# Fitting a nanobody to a bacterial MmcQ/YjbR protein

A tryptophan sits in a loop of the target, a bacterial DNA-binding protein of the MmcQ/YjbR family. Its double ring is the largest of the standard side chains, and it shares this site with other aromatic residues and with charges of both signs.

Target sequence: MPTSKQILNKLRRICLSYPDAEESETWGKPHFRVKNKIFCGFGEEEDGTPVIGFKLSMAHQKKVIARSGFWKAPYVGKHGWVSMDASKIKDWKKVEAFVDESFRLIAPKRTLAKLED

Starting nanobody (VHH): QVQLVESGGGLVQPGGSLRLSCAASGSTLSDTSRGWYRQAPGKQRELVAHIDSDGDADYADSVKGRFTISRDNAKNTVYLQMNSLKPEDTAVYYCNEAPPEEYWGVYFGPLPKGSWGQGTQVTVSS

This is the structural model for those sequences.
């Protein structure tokens, strides 16, 4: 099983590939921001289970949280946020797609224009 | 920038009540979450209550049924009504205003980034 550090390093490579993306350490755990707004986060359950968070459209959130290993994020779930058990990721292309959707929902239009081309 | 000022703290006997207020001034975000946190001596700052822009509230288990968070958007003010106070409620109470996504990580212990007040002391003692 991959370690939390290995999982986080993969997530860093994905998140920091986006324009204007930055990693924050103000919460003691890494979160990824675009123009100071979180678009992806990483945390751990009390038992050490790694968790990735991202925002989806409301319709997509509804479908995704019906799957094993996904749930509505506490406090912010009504705003499209999803938490994912990252200990059992087999297909990182799915994580890339979730991060891409989250980034596009949160980033300003000027930043999104940099993805064109 | 948002400035937050807490008020309403004080000394109260066990079983008593206090109402805290958190007034915001300056530019405020239209879609913000507000939270009340507390920090007892030697302890980490912990979430007590959260309210989103729609008025939906969440509470720490230790205060459910005793505390009520509410907001008055016209006055840019958030309230914490604290009833049936116990000595373990003694702490400095802080308010926070932040974009909703800052509260994603709160479940795991991190504090939201946003704006913080200077705090108001609540002491519950006989």
């Amino acid at each position: 099983m991959p370690t939390s550090k290995q999982i986080l390093n993969k997530l860093r490579r994905i998140c920091l590939s986006y324009p204007d993306a930055e990693e924050s350490e103000t919460w003691g755990k890494p979160h990824f921001r675009v123009k100071n707004k979180i678009f992806c986060g990483f945390g751990e359950e009390e038992d050490g289970t790694p968790v990735i968070g991202f925002k989806l459209s409301m319709a997509h959130q509804k479908k995704v949280i019906a799957r094993s290993g996904f749930w509505k994020a506490p406090y912010v779930g009504k705003h499209g946020w999803v938490s994912m058990d990252a200990s059992k990721i087999k297909d990182w292309k799915k994580v890339e797609a979730f991060v891409d959707e989250s980034f596009r929902l949160i980033a300003p239009k000027r930043t999104l224009a940099k993805l064109e081309d | 920038q948002v400035q937050l000022v807490e008020s309403g703290g004080g000394l109260v006997q066990p079983g008593g009540s206090l109402r805290l207020s958190c007034a915001a001034s300056g530019s405020t975000l239209s879609d913000t979450s507000r939270g009340w946190y507390r920090q007892a001596p030697g302890k980490q700052r912990e979430l007590v209550a959260h309210i989103d822009s729609d008025g939906d509230a969440d509470y720490a288990d230790s205060v459910k049924g005793r505390f009520t968070i509410s907001r008055d958007n016209a006055k840019n003010t958030v309230y914490l009504q604290m009833n049936s106070l116990k000595p373990e409620d003694t702490a400095v109470y802080y308010c926070n205003e932040a974009p909703p996504e800052e509260y994603w990580g709160v479940y795991f212990g991190p504090l939201p980034k946003g704006s913080w007040g200077q705090g108001t002391q609540v002491t519950v003692s006989s």

Every structure and binding effect described here is predicted by computation, and none has been measured in a laboratory. Each trial makes one or more swaps in the baseline, the best design so far. Residues are numbered sequentially along each chain, without an antibody numbering scheme.

## 1. L111S

Replacing Leu111 with serine in the binder's CDR3 loop is predicted to weaken binding. The swap trades a hydrophobic side chain for a small polar one. Neither the starting design nor this variant can be placed reliably on the target, so contacts cannot explain the loss. Leu111 stays.

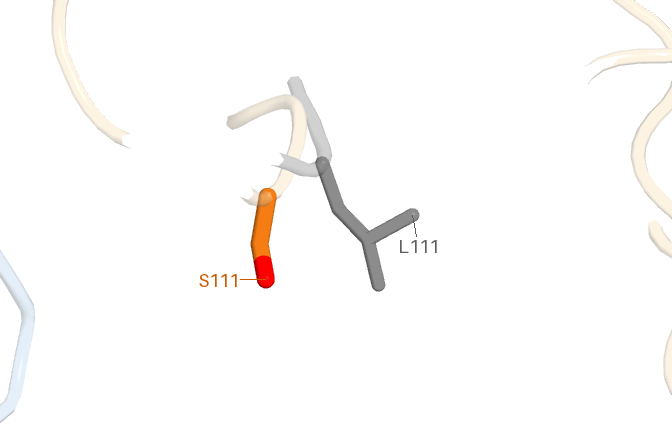
L111S is shown with the old binder laid onto the new pose, the old side chain gray and the new one orange; target residues, blue in close-ups, are too distant to appear. The close-ups each come from a single predicted structure, whose polar contacts are dashed; some don't hold up in repeat predictions, and the text doesn't count them.

## 2. D54N, L111Y and P112N

With D54N in CDR2 and L111Y and P112N in CDR3, predicted affinity is lower. The set removes a negative charge, adds an aromatic ring and frees the backbone from a proline. The binding orientation remains uncertain and no swap can be singled out, so all three are dropped without a structural explanation.

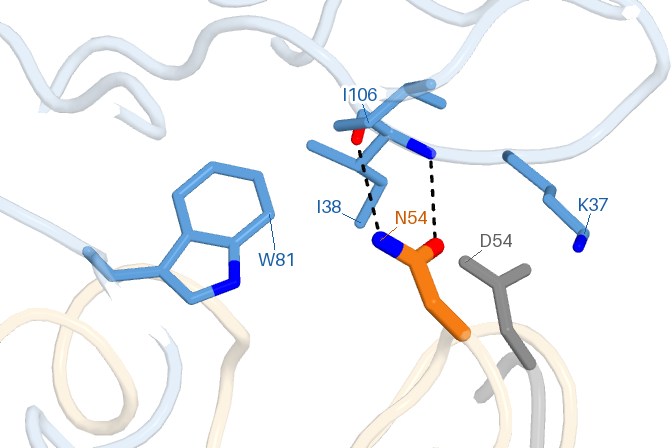
D54N is shown with target Lys37, Ile38, Trp81 and Ile106, the old binder laid onto the new pose.

## 3. D54K

Reversing the charge at binder position 54, from aspartate to lysine, is predicted to destabilize the complex. This may reflect a preference for an acid in this part of CDR2, though there is no dependable model of the interface to support the idea. The starting design remains the baseline.

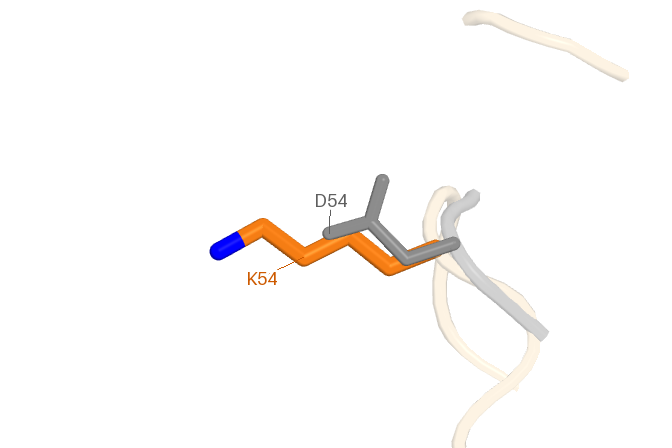
D54K is shown with the old binder laid onto the new pose and no target residue near enough to draw.

## 4. P112Y

Tyrosine in place of CDR3 Pro112 is predicted to weaken binding. An aromatic ring offers more surface for packing, but the nanobody still has no well-defined position on the target, leaving the cause unknown. Pro112 is retained.

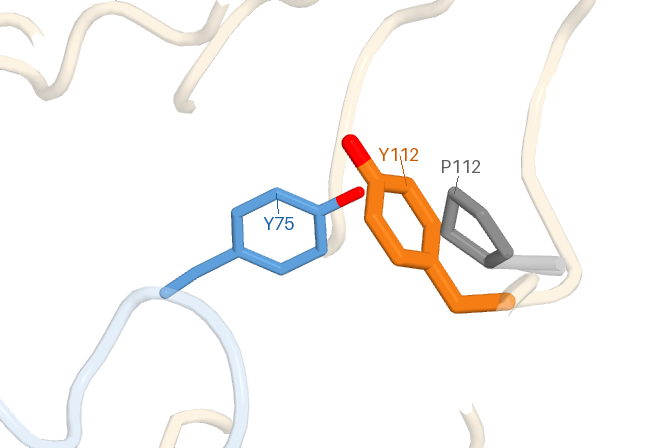
P112Y is shown near target Tyr75, with the old binder superimposed on the new pose.

## 5. P110G

Changing CDR3 Pro110 to glycine is predicted to stabilize the complex greatly. The nanobody now adopts a well-defined binding orientation, although Gly110 itself only grazes target Lys29.

So little direct contact suggests an effect on loop shape. Proline restricts the backbone, whereas glycine permits angles that other residues resist, and that freedom may let the rest of CDR3 settle against the target. This variant becomes the baseline.

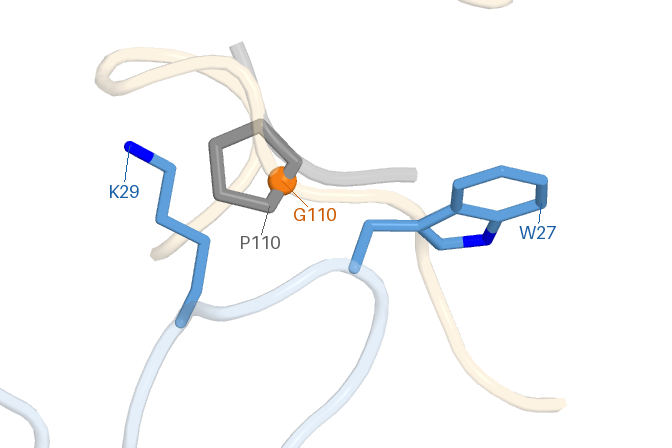
P110G is shown with target Trp27 and Lys29.

## 6. D58L, E101N and E102S

Combining D58L in CDR2 with E101N and E102S in CDR3 is predicted to weaken binding sharply. In the baseline, binder Asp58 rests against target Tyr75, Glu101 lies against target Trp81, and Glu102 forms a salt bridge with target Arg33.

Without these three acids, the binder can no longer be placed with confidence. Losing the salt bridge is a plausible cause, but the trial cannot separate it from the other changes. The baseline stands.

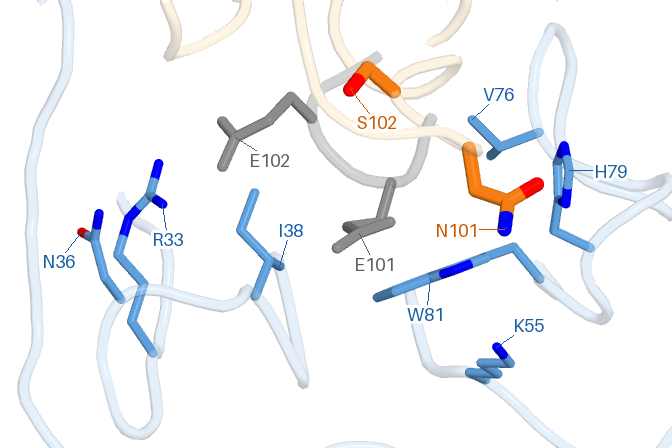
E101N and E102S are shown on the earlier design's pose, among target residues including Arg33, Ile38 and Trp81.

## 7. P99Y

With tyrosine replacing CDR3 Pro99, predicted affinity is much higher. The proline makes no consistent contact with the target, whereas Tyr99 lies against target Lys37. A ring can suit a lysine by covering its hydrocarbon stem and offering an electron-rich face to its charge.

Contacts also shift along the loop. Binder Trp104 gains target Val51, and Phe108 picks up target Glu45. Binder Tyr107 loses its hydrogen bond and packing with that glutamate, and Pro100 eases away from target His79. The gain may come from both the new ring and this rearrangement. P99Y joins P110G in the baseline.

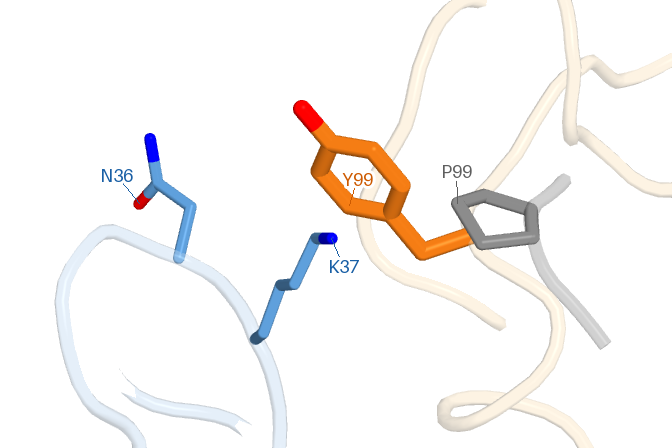
P99Y is shown with target Asn36 and Lys37.

## 8. F108N

Swapping CDR3 Phe108 for asparagine is predicted to destabilize the complex. The phenyl ring covers target strand residues Gly43, Glu44, Glu45 and Val51, which the smaller amide only skims. Binder Leu47 also loses contact with target Tyr75, and Asp54 loses its salt bridge to target Lys78.

Glycine leaves a strand's backbone accessible, and a broad ring probably covers such a surface better than a short polar group. Phe108 stays.

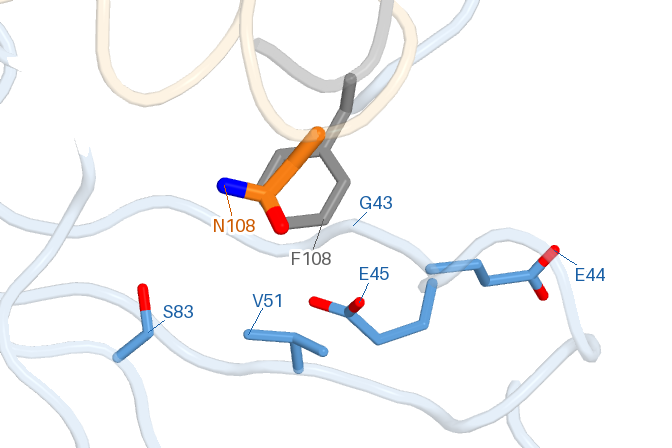
F108N is shown with target Gly43, Glu44, Glu45, Val51 and Ser83.

## 9. E102T, Y107E and G109D

The CDR3 swaps E102T, Y107E and G109D together are predicted to destabilize the complex severely. Thr102 gives up the glutamate's salt bridge to target Arg33 and its close fit against target Ile38. Glu107 keeps the tyrosine's contact with target Pro74 but loses neighboring Tyr75. Asp109, like the glycine before it, only brushes the target near Trp27.

Elsewhere, binder His50 leaves target Tyr75 and Lys113 loses its hydrogen bond to target Asn36, although Glu101 gains target Lys37. Both this trial and trial 6 remove Glu102 and suffer large losses, which suggests that it matters, but neither isolates it. None of the swaps is kept.

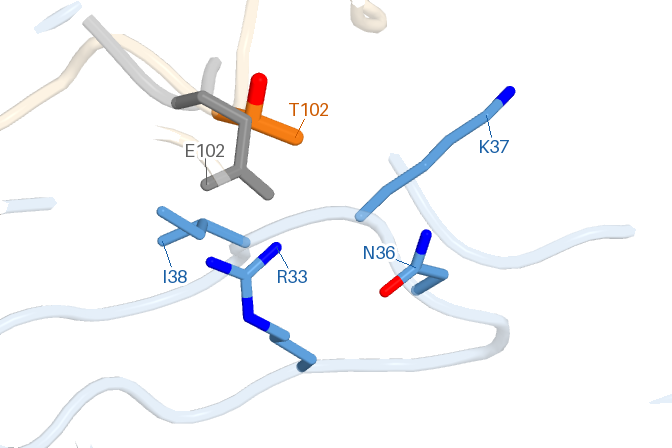
E102T is shown with target Arg33, Asn36, Lys37 and Ile38.

## 10. L111V

When CDR3 Leu111 is shortened to valine, predicted affinity is lower. Leucine leans on Trp27, the target's loop tryptophan. Valine keeps that contact and adds target Thr26, while binder Tyr107 regains its hydrogen bond to target Glu45.

The contacts do not explain the loss, a reminder that touching more residues need not mean a better fit. The baseline keeps leucine.

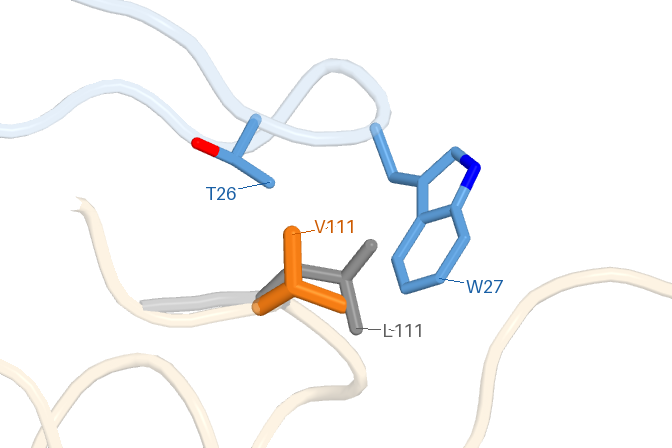
L111V is shown with target Thr26 and Trp27.

## 11. Y99R

Arginine in place of CDR3 Tyr99 is predicted to weaken binding. A positive charge now sits close to target Lys37, so repulsion probably replaces the favorable ring contact.

Binder His50 and Trp104 also lose their respective contacts with target Tyr75 and Val51. Binder Pro100 returns to target His79 and Tyr107 hydrogen-bonds to target Glu45, but these gains apparently fall short. Tyr99 stays.

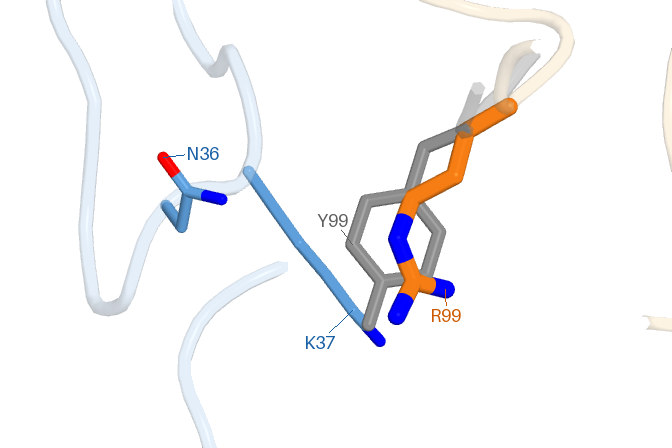
Y99R is shown with target Asn36 and Lys37.

## 12. D54G, D56E and L111F

Making D54G and D56E in CDR2 along with L111F in CDR3 is predicted to destabilize the complex. Both original aspartates form salt bridges with target Lys78. Glu56 preserves its bridge, but Gly54 has no lasting contact. Phe111 sits against target Trp27, as leucine does.

Binder Asp52, Pro100 and Glu101 gain packing with target Lys78, His79 and Ile38, respectively, while Phe108 loses target Glu45. The missing salt bridge is a reasonable suspect, though the other swaps may contribute. All three are discarded.

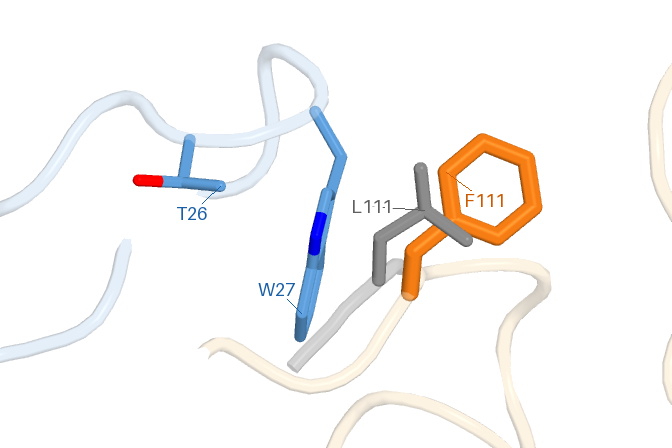
L111F is shown with target Thr26 and Trp27.

## 13. L111E

With glutamate replacing CDR3 Leu111, predicted affinity is lower. The new side chain still reaches target Trp27. Binder Glu101 and Tyr107 gain contacts, while His50, Trp104 and Phe108 lose some.

A carboxylate is probably a poorer partner for the tryptophan's face. Yet uncharged valine also falls short, so leucine's length and shape may matter as well as its hydrophobicity. The baseline is unchanged.

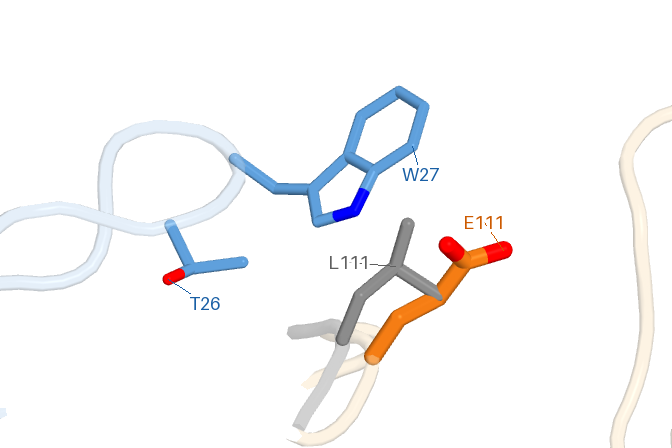
L111E is shown with target Thr26 and Trp27.

## 14. Y99L

Exchanging CDR3 Tyr99 for leucine is predicted to weaken binding. Leucine still meets target Lys37, and the contacts of binder Pro100 with target His79 and of Tyr107 with target Glu45 return.

Charge repulsion cannot account for this result. Since tyrosine outperforms proline, arginine and leucine, its flat ring may fit the lysine better or support a more favorable loop shape. Tyr99 is retained.

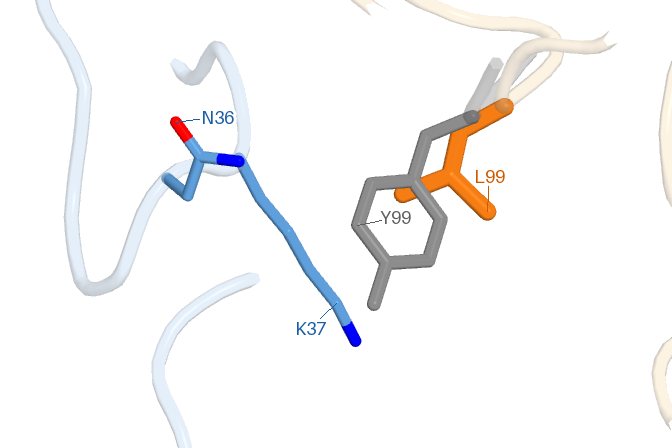
Y99L is shown with target Asn36 and Lys37.

## 15. D58Q

Replacing CDR2 Asp58 with glutamine leaves predicted affinity about the same. Both side chains rest against target Tyr75, so this contact does not seem to need a negative charge. That does not establish whether the leucine of trial 6 is tolerated. With no clear gain, the baseline keeps Asp58.

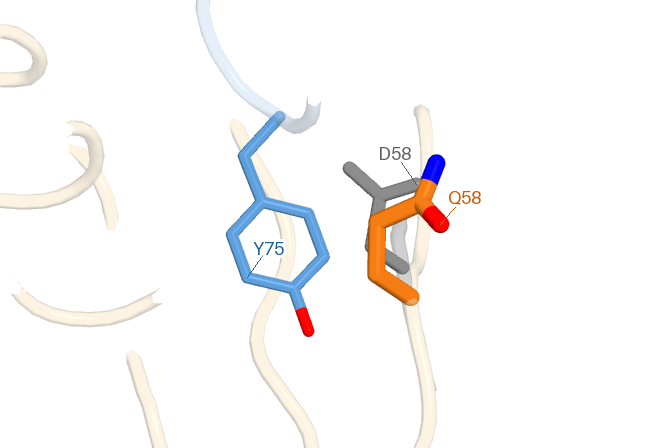
D58Q is shown with target Tyr75.

## 16. D52E, P100I and K113R

Together, D52E in CDR2 and P100I and K113R in CDR3 are predicted to strengthen binding. Glu52 keeps the aspartate's salt bridge to target Lys78 and, being one carbon longer, also reaches target His79 for packing and a hydrogen bond. Ile100 settles against the same histidine, which the proline only grazes.

Arg113 preserves the lysine's contact with target Arg33 and its hydrogen bond to target Asn36. It adds a salt bridge to target Glu22, which may offset bringing its positive charge close to Arg33. Binder Asp56 and Glu101 gain packing with target Lys78 and Ile38, respectively, while His50 loses target Tyr75. No single swap can take the credit, and all three enter the baseline.

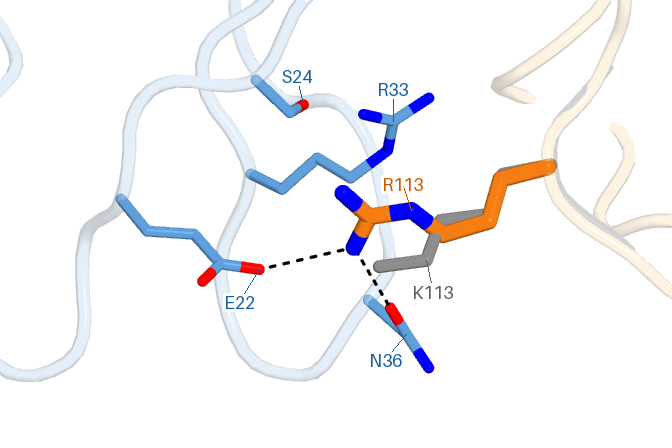
K113R is shown with target Glu22, Ser24, Arg33 and Asn36.

## The resulting design

The best design comes from trial 16 and carries D52E, P99Y, P100I, P110G and K113R. Its interface is modelled with confidence, and its predicted affinity is far higher than that of the starting nanobody.

Final sequence: QVQLVESGGGLVQPGGSLRLSCAASGSTLSDTSRGWYRQAPGKQRELVAHIESDGDADYADSVKGRFTISRDNAKNTVYLQMNSLKPEDTAVYYCNEAYIEEYWGVYFGGLPRGSWGQGTQVTVSS

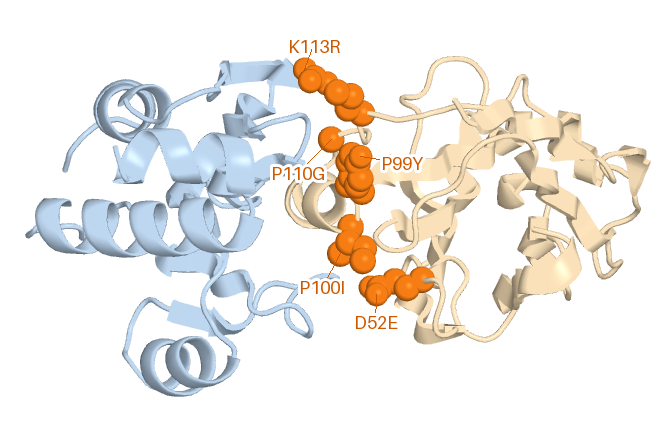
The whole final complex is shown with the target pale blue, the binder pale orange and the side chains that differ from the start as orange spheres.

## What this target wants from a binder

The predictions favor an interface carried mainly by CDR3 and its aromatic side chains. Binder Trp104, never swapped here, lies against a broad patch including target His31, Val51, Val76 and Trp81, and hydrogen-bonds to target Ser83. Binder Phe108 covers the target strand around Gly43, while Tyr103 and Tyr107 meet target Tyr75. Single swaps support phenylalanine at 108, tyrosine at 99 beside target Lys37, leucine at 111 against target Trp27, and glycine at 110, probably for backbone freedom.

Around this core, the models favor complementary charges: acids at binder positions 52, 54 and 56 around target Lys78, and glutamate at 102 facing target Arg33. Glutamate at 52 and isoleucine at 100 against target His79, with arginine at 113 reaching target Glu22, are favored as a set.

The predictions argue against proline at binder positions 99 and 110, a positive charge beside target Lys37, a small polar residue at 108, and sets of swaps that strip away the salt-bridging acids. At 111, even the conservative step from leucine to valine lowers predicted affinity.